The target, a YhcH/YjgK/YiaL family protein from Phycisphaerales: MIVDVLNRADYLKNLGPNFQTALAFLNKPRLDELEDDRYDLHGDDVFAIVQTYMTKPVDQRKWEAHKKYLDIQYIISGHEHIGYTQLSMVKPLVPYDAKKEIAFFKGEPGLGSFIPMKAGMFMVLGPQDAHMPSVTLTVPEEVRKIVVKVAVEPTVYPK

The starting design, a minibinder of 64 residues: DYKKFYKKNPKLFRRMYKLAEEKGLMDIDNMDPLDLLLFFRNSKRIRESMSKEDREILEKYLNQ

Predicted starting complex, target first:
Amino acid sequence: MIVDVLNRADYLKNLGPNFQTALAFLNKPRLDELEDDRYDLHGDDVFAIVQTYMTKPVDQRKWEAHKKYLDIQYIISGHEHIGYTQLSMVKPLVPYDAKKEIAFFKGEPGLGSFIPMKAGMFMVLGPQDAHMPSVTLTVPEEVRKIVVKVAVEPTVYPK
Amino acid sequence: DYKKFYKKNPKLFRRMYKLAEEKGLMDIDNMDPLDLLLFFRNSKRIRESMSKEDREILEKYLNQ
């Protein structure tokens, strides 16, 4: 798991060509003008989802994890907390669904670190990371986010 | 307010959830009807992929 600001993220290029593709997208001007949609960036290996939602209290959120993709979650606008813990600290709740590329987990009350995220910040989450996105500790608010999915095992080699 | 609109239009919302899932656009299992409305408000392309009838109902609500 990594938490940082986008303007300091150049070191992510060292994680491979697919991270370079992800950063090239996130470094485009006027990201706030993108429509909510899916953007295919490099075959099935890199794509982005731009989305808008309302934050919810912890008791209305679930721990989740992925297997085939890492997440780069970037906040365009608004504020949320993203809960983080090691996958070994949670128990299965909903089995992995290969079509939705997600599994859900249950944790003991008080589990995890809830990291405040605001515009310009990002979090990188690998398959070993359990996360709880879209959390508010106060009142619900609107958030715009980009989630860039980066394949763990590339199926299209870099050029 | 979205709750009255959602209650009046259950079939519209079922089709919106299905469309979002088919497009791979969002985490459907974590989205409530308000989240879905916010997404569709901000995506002209997904609204254009709706049926004419469904799109007209939705856009009438969004333009109030």

The site spans several target strands and their adjoining loops. It includes an acidic run from Glu35 to Asp37, a strand from Ile49 to Met54, the nearby Glu142, and lysines at 56, 100 and 149. The binder meets it mainly with its third helix and the segments on either side. All structures and binding effects here come from computation, and none has been measured. Each step mutates the incumbent, the best design so far, and is judged against it.

The first step, L38I, lowers predicted affinity. In the binder's third helix, Leu38 rests against the target's Thr52, Tyr53, Met54 and Glu142. Isoleucine keeps the first three but misses Glu142. The two side chains are equally large and similarly hydrophobic, so the difference probably lies in shape, with isoleucine branching closer to the backbone.

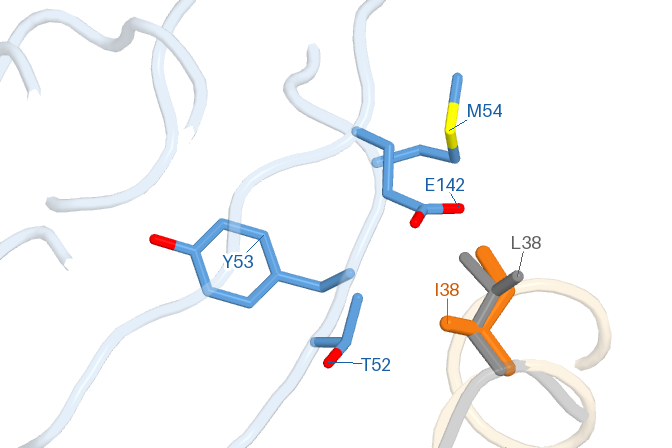
L38I, with the old side chain in gray, the new one in orange and the target's Thr52, Tyr53, Met54 and Glu142 in blue. Throughout, dashed lines are the polar contacts of just the one model drawn; the discussion ignores those that don't recur across predictions.

With N42R, the incumbent is expected to remain the better binder. Asn42, also in the third helix, hydrogen-bonds to the target's Thr52 and pairs backbone to backbone with its Asp36. Arginine retains the backbone pairing but gives up the Thr52 bond and brings a positive charge near the target's Arg144. Either change could account for the loss.

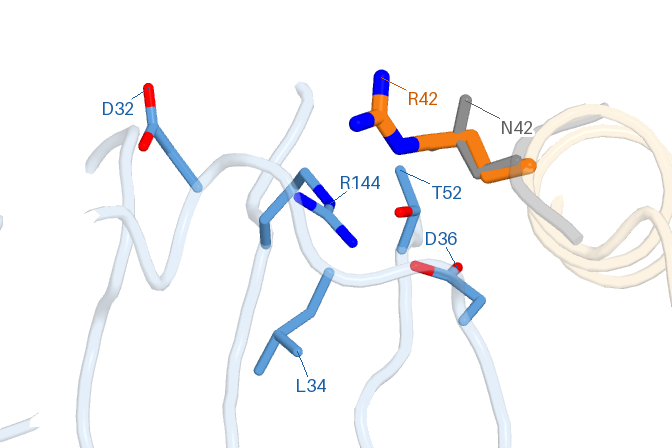
N42R beside the target's Asp36, Thr52 and Arg144.

If the binder takes on N30E, its modelled engagement is preserved. The loop residue Asn30 hydrogen-bonds to the target's Glu64 and touches its Phe104. Glutamate keeps the Phe104 contact and forms a salt bridge with the target's Arg61, but now faces Glu64 with a like charge. Gain and cost may cancel.

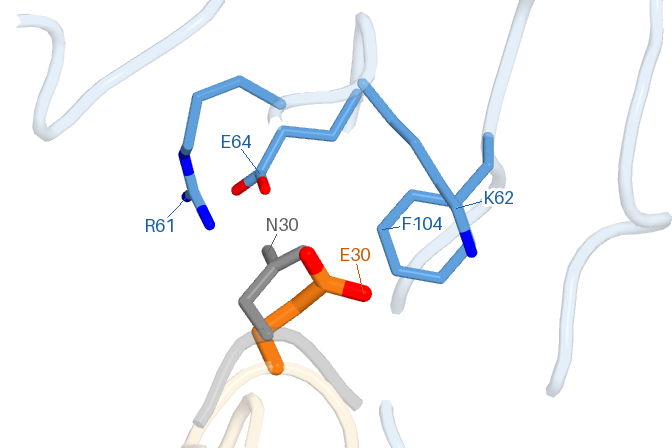
N30E among the target's Arg61, Lys62, Glu64 and Phe104.

E21Q is predicted to make the binder neither tighter nor looser. Glu21, in the second helix, forms a salt bridge with the target's Lys100, which neutral glutamine only grazes. That bridge seems dispensable, perhaps because the binder's Asp29 also pairs with this lysine.

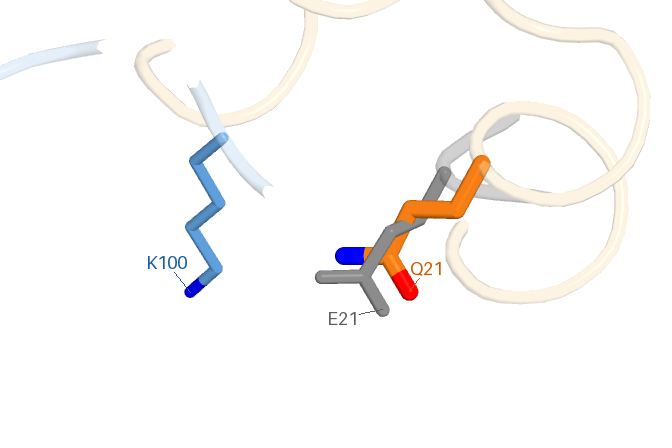
E21Q near the target's Lys100.

For L38E, the computed verdict is severely detrimental. No reliable bound arrangement emerges, so there are no new contacts to read. A carboxylate is plausibly a poor substitute for leucine against the target's Tyr53 and Met54, especially with the acidic Glu142 alongside.

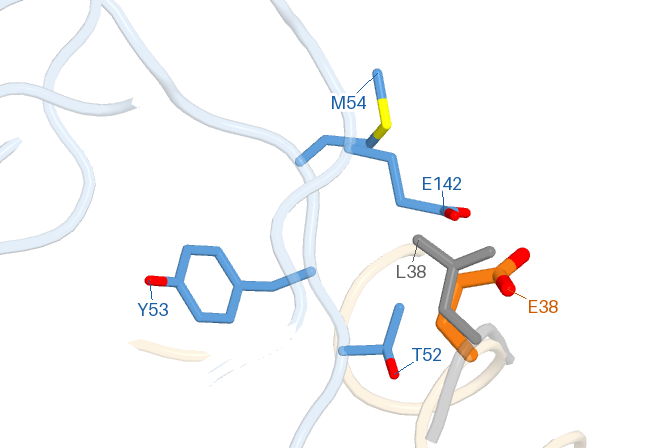
L38E with the target's Thr52, Tyr53, Met54 and Glu142.

For the binder carrying R41L, association is disfavored in the model. Arg41 extends from the third helix to form a salt bridge with the target's Glu142, whereas leucine finds no lasting partner. The neighboring bond from the binder's Asn42 to the target's Thr52 also disappears. Unlike the bridge at binder position 21, this one appears to matter.

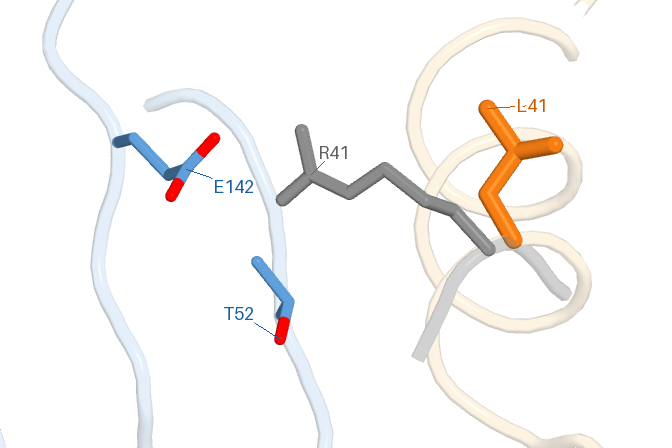
R41L near the target's Thr52 and Glu142.

L38K reduces computed affinity. Lysine forms a salt bridge with the target's Glu142 and still lies against Thr52 and Met54, but loses the contact leucine made with Tyr53. The binder's Asn30 also leaves the target's Phe104. A complementary charge apparently cannot make up for leucine's fit.

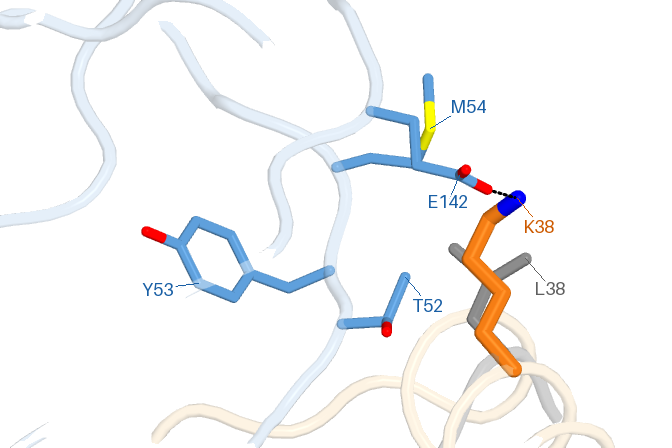
L38K against the target's Thr52, Tyr53, Met54 and Glu142.

D29E+L38E is expected to leave the incumbent far ahead. In the binder's loop, Glu29 holds the target's Lys100 much as Asp29 did. Glu38 loses all of leucine's packing and sits near the like-charged Glu142 of the target. Since L38E alone fares very poorly, it is the likely cause.

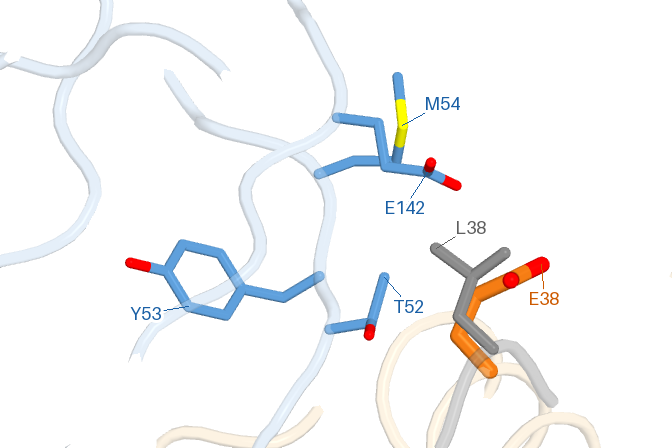
L38E with the target's Thr52, Tyr53, Met54 and Glu142.

With K23R, engagement will likely be enhanced. Lys23, in the second helix, merely brushes the target's Arg38, while arginine lies against the target's Asp37 and forms a salt bridge with it. The charge is unchanged, so the benefit may come from the reach and broad hydrogen-bonding edge of the guanidinium group. Nearby, the binder's Gly24 gains a backbone hydrogen bond to the target's Arg38, and its Met26 contacts the target's Lys149. This variant becomes the incumbent.

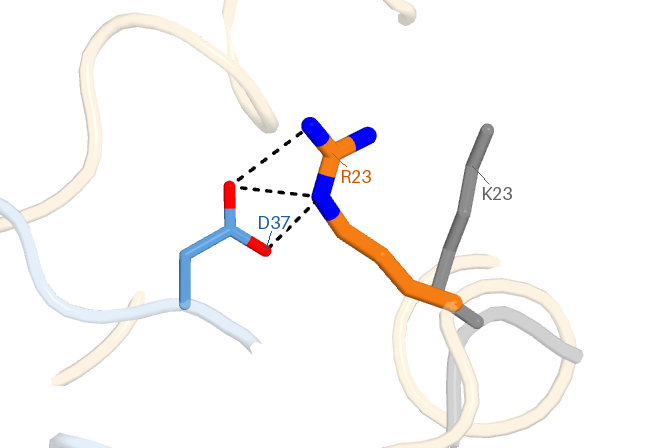
K23R beside the target's Asp37.

M26E+F39T gives a tighter binder in the prediction. The loop residue Met26 lay against the target's Ile49 and Lys149. Glutamate keeps the Ile49 contact, forms a salt bridge with Lys149 and hydrogen-bonds through its backbone to Gln51, although it approaches the target's acidic Glu64 and Asp71.

In the third helix, Phe39 covered the target's Asp36, Asp37 and Gln51. The smaller threonine keeps Asp36 and adds a hydrogen bond to the backbone of Thr52. Both mutations thus trade some nonpolar contact for polar bonding, but their shares of the gain cannot be separated. Both join K23R in the incumbent.

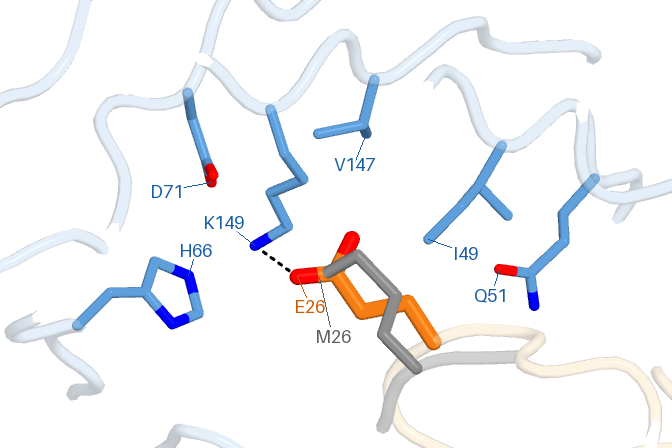
M26E among the target's Ile49, Gln51, Asp71 and Lys149.

The computed verdict on R14E is inconsequential. Neither arginine nor glutamate at this second-helix position makes sustained contact with the target, which probably explains why a full charge reversal is tolerated.

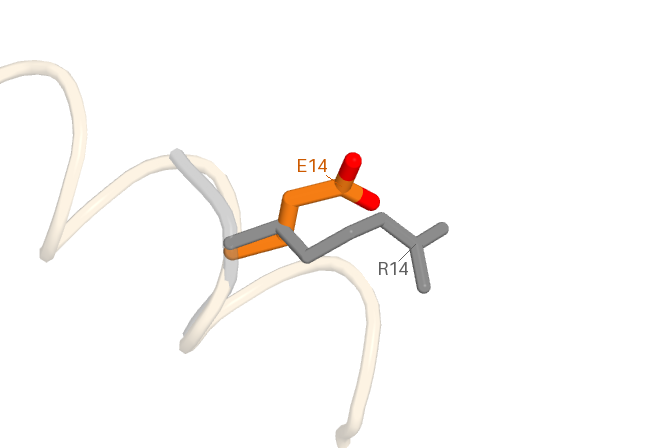
R14E, with no target residue close enough to be drawn.

With S43R, modelled association is strongly disfavored. Ser43, in the loop after the third helix, sits against the target's Asp36 and hydrogen-bonds to its backbone. Arginine keeps these contacts and adds a salt bridge to the target's Asp37, so the local contacts do not explain the result. Elsewhere, however, the binder's Leu25 loses the target's Asp37 and Gln51, and its Glu26 loses the bond to Gln51. The bulkier residue may be displacing that loop.

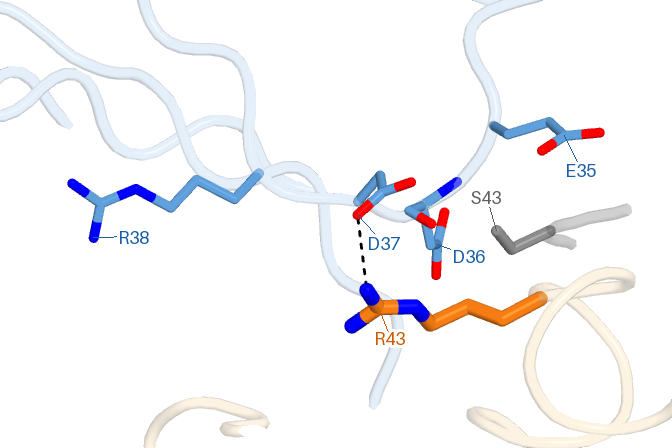
S43R beside the target's Glu35, Asp36, Asp37 and Arg38.

R41Q+S43K sharply lowers predicted affinity, and the complex has no dependable modelled arrangement. Glutamine removes the charge that paired with the target's Glu142, and lysine puts another long cation in place of the binder's Ser43. Earlier steps make both suspect, but neither is tested alone.

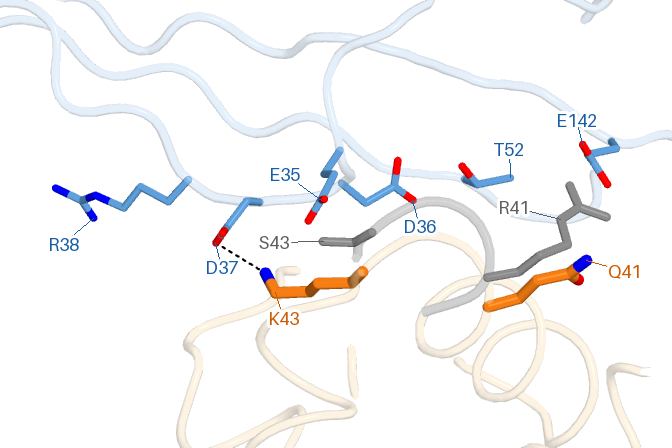
R41Q+S43K with the target's Glu35, Asp36, Asp37 and Glu142.

Against D35Q+R45M, the incumbent is predicted to stay the better binder. Asp35, in the third helix, forms a salt bridge with the target's Lys56 and a hydrogen bond to the backbone of its Met54, and glutamine loses both. In the fourth helix, methionine retains the packing of Arg45 but drops its salt bridge to the target's Asp37 and its hydrogen bond to Tyr39. Packing alone seems insufficient, though the cost cannot be assigned to either mutation.

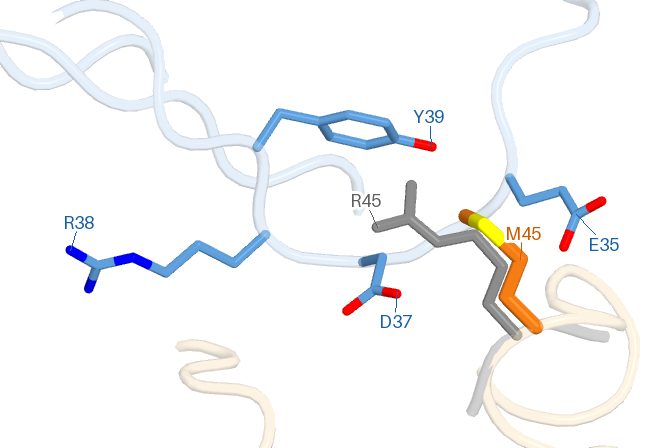
R45M against the target's Glu35, Asp37 and Tyr39.

If the binder takes on K11D+N30E, engagement is likely preserved. Position 11, in the second helix, stays clear of the target with either residue. Asn30 makes only glancing contacts in this incumbent, and glutamate settles against the target's Lys62 and Phe104, forming a salt bridge with the lysine. As before, a new ion pair from this loop position brings no evident gain.

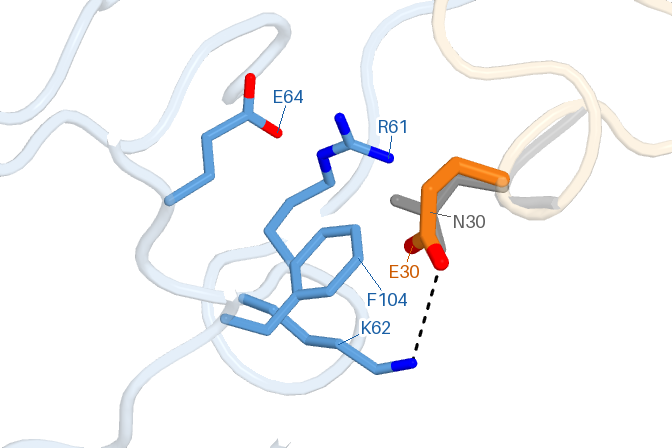
N30E among the target's Arg61, Lys62, Glu64 and Phe104.

R23G makes the binder much looser in the model. Glycine loses the salt bridge to the target's Asp37, and the binder's Arg45 loses its contact with the target's Glu35 and its bond to Tyr39. Glycine may also destabilize the second helix. Together with K23R, the result suggests that arginine is a real asset here.

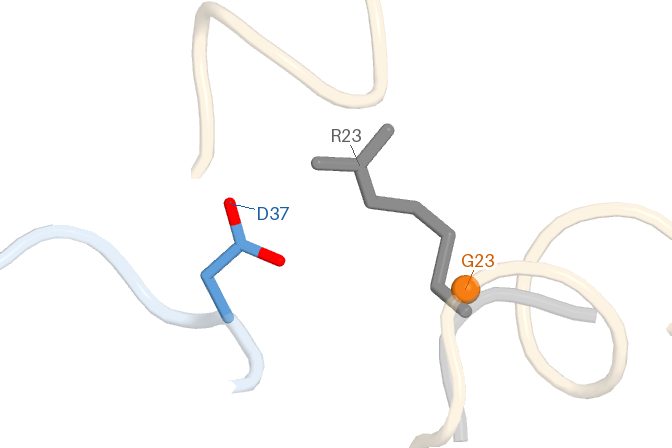
R23G beside the target's Asp37.

For L38Y, the computed verdict is detrimental. Tyrosine touches the target's Thr52, Met54 and Glu142 but, like lysine, misses Tyr53. Of the residues tried here, only leucine reaches all four, which points to a need for a particular nonpolar shape.

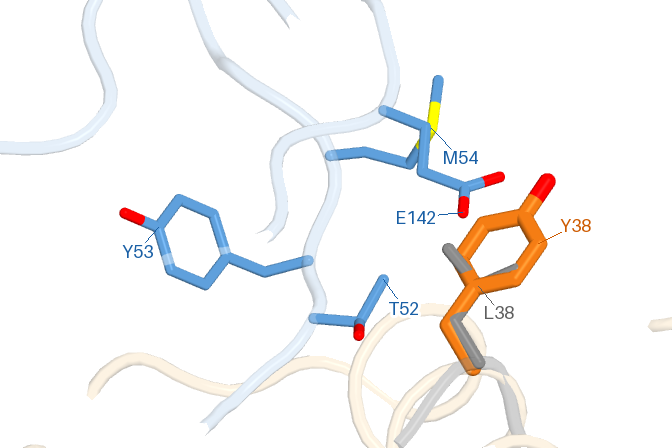
L38Y against the target's Thr52, Tyr53, Met54 and Glu142.

For the binder carrying G24I+K44P, predicted association falls below the incumbent's. Isoleucine adds contact with the target's Asp37 and Arg38 from a loop position where glycine made almost none, but the binder's Leu25 and Arg45 cease to pack against Asp37. In the fourth helix, the backbone of Lys44 hydrogen-bonds to the target's Glu35, and proline, which has no amide hydrogen, only rests against it. Crowding, the lost bond or both could be responsible.

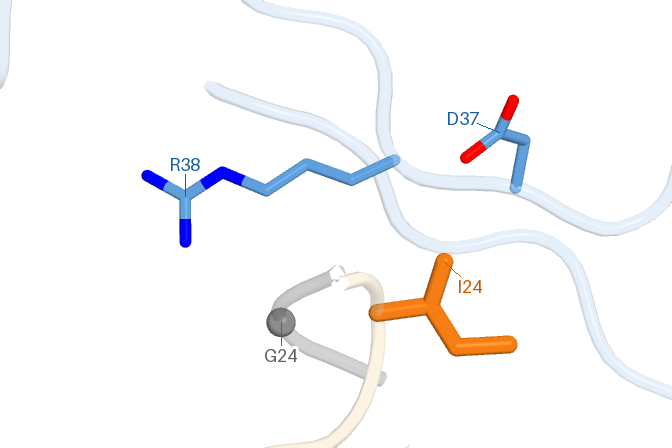
G24I beside the target's Asp37 and Arg38.

E26I+D35N lowers predicted affinity. Isoleucine gives up the hold of Glu26 on the target's Ile49, Gln51 and Lys149, and only skims its Lys100. Asparagine preserves the contacts of Asp35 with the target's Tyr53 and Met54 but loses the salt bridge to Lys56. The binder's Asp29 also loses its bridge to Lys100. Both mutations remove a carboxylate facing a lysine, and either may contribute.

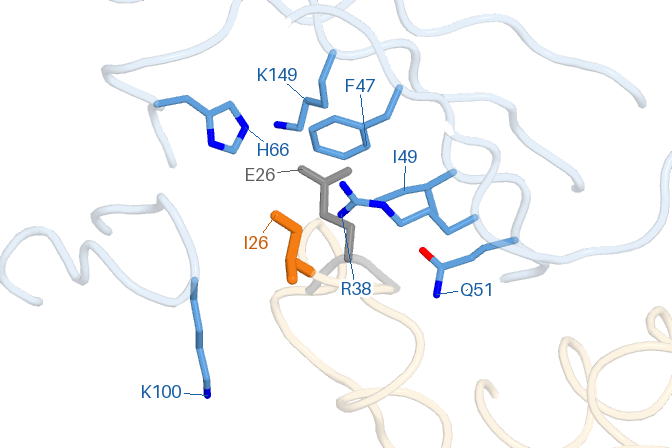
E26I among the target's Ile49, Gln51, Lys100 and Lys149.

The best design overall carries K23R+M26E+F39T, has a confidently modelled interface and is predicted to bind far better than the starting design: DYKKFYKKNPKLFRRMYKLAEERGLEDIDNMDPLDLLLTFRNSKRIRESMSKEDREILEKYLNQ

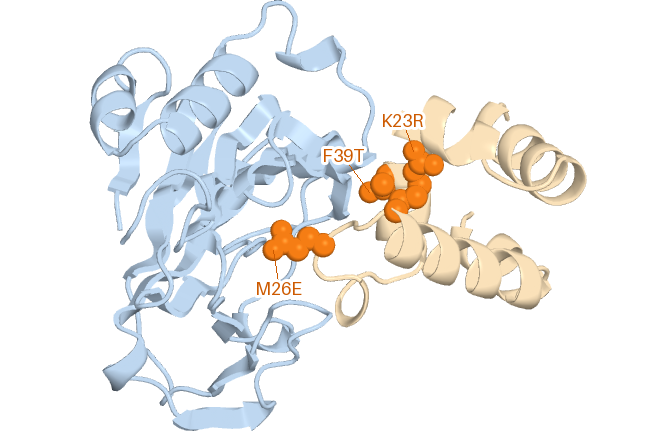
The final complex, with the target in pale blue, the binder in pale orange and the side chains that differ from the start as orange spheres.

The predictions favor a binder with one well-fitted nonpolar contact surrounded by specific polar ones. Binder position 38 calls for leucine against the target's Thr52 to Met54 and Glu142. Arginines at binder positions 23 and 41 pair with the target's Asp37 and Glu142. Compact polar residues, Asn42 and Ser43, suit the surface around the target's Asp36 and Thr52. On the weaker evidence of paired mutations, the binder also benefits from Glu26 and Asp35 facing the target's Lys149 and Lys56, from Thr39 bonding to the strand backbone, and from Arg45 at the acidic run.

The changes to avoid in the binder are an acid at 38, a long cation at 42 or 43, and loss of the arginine at 23 or 41, while bulk at 24 and proline at 44 are suspect. Positions 11, 14, 21 and 30 tolerate the substitutions tried. An added salt bridge appears to help only when the surrounding fit survives it.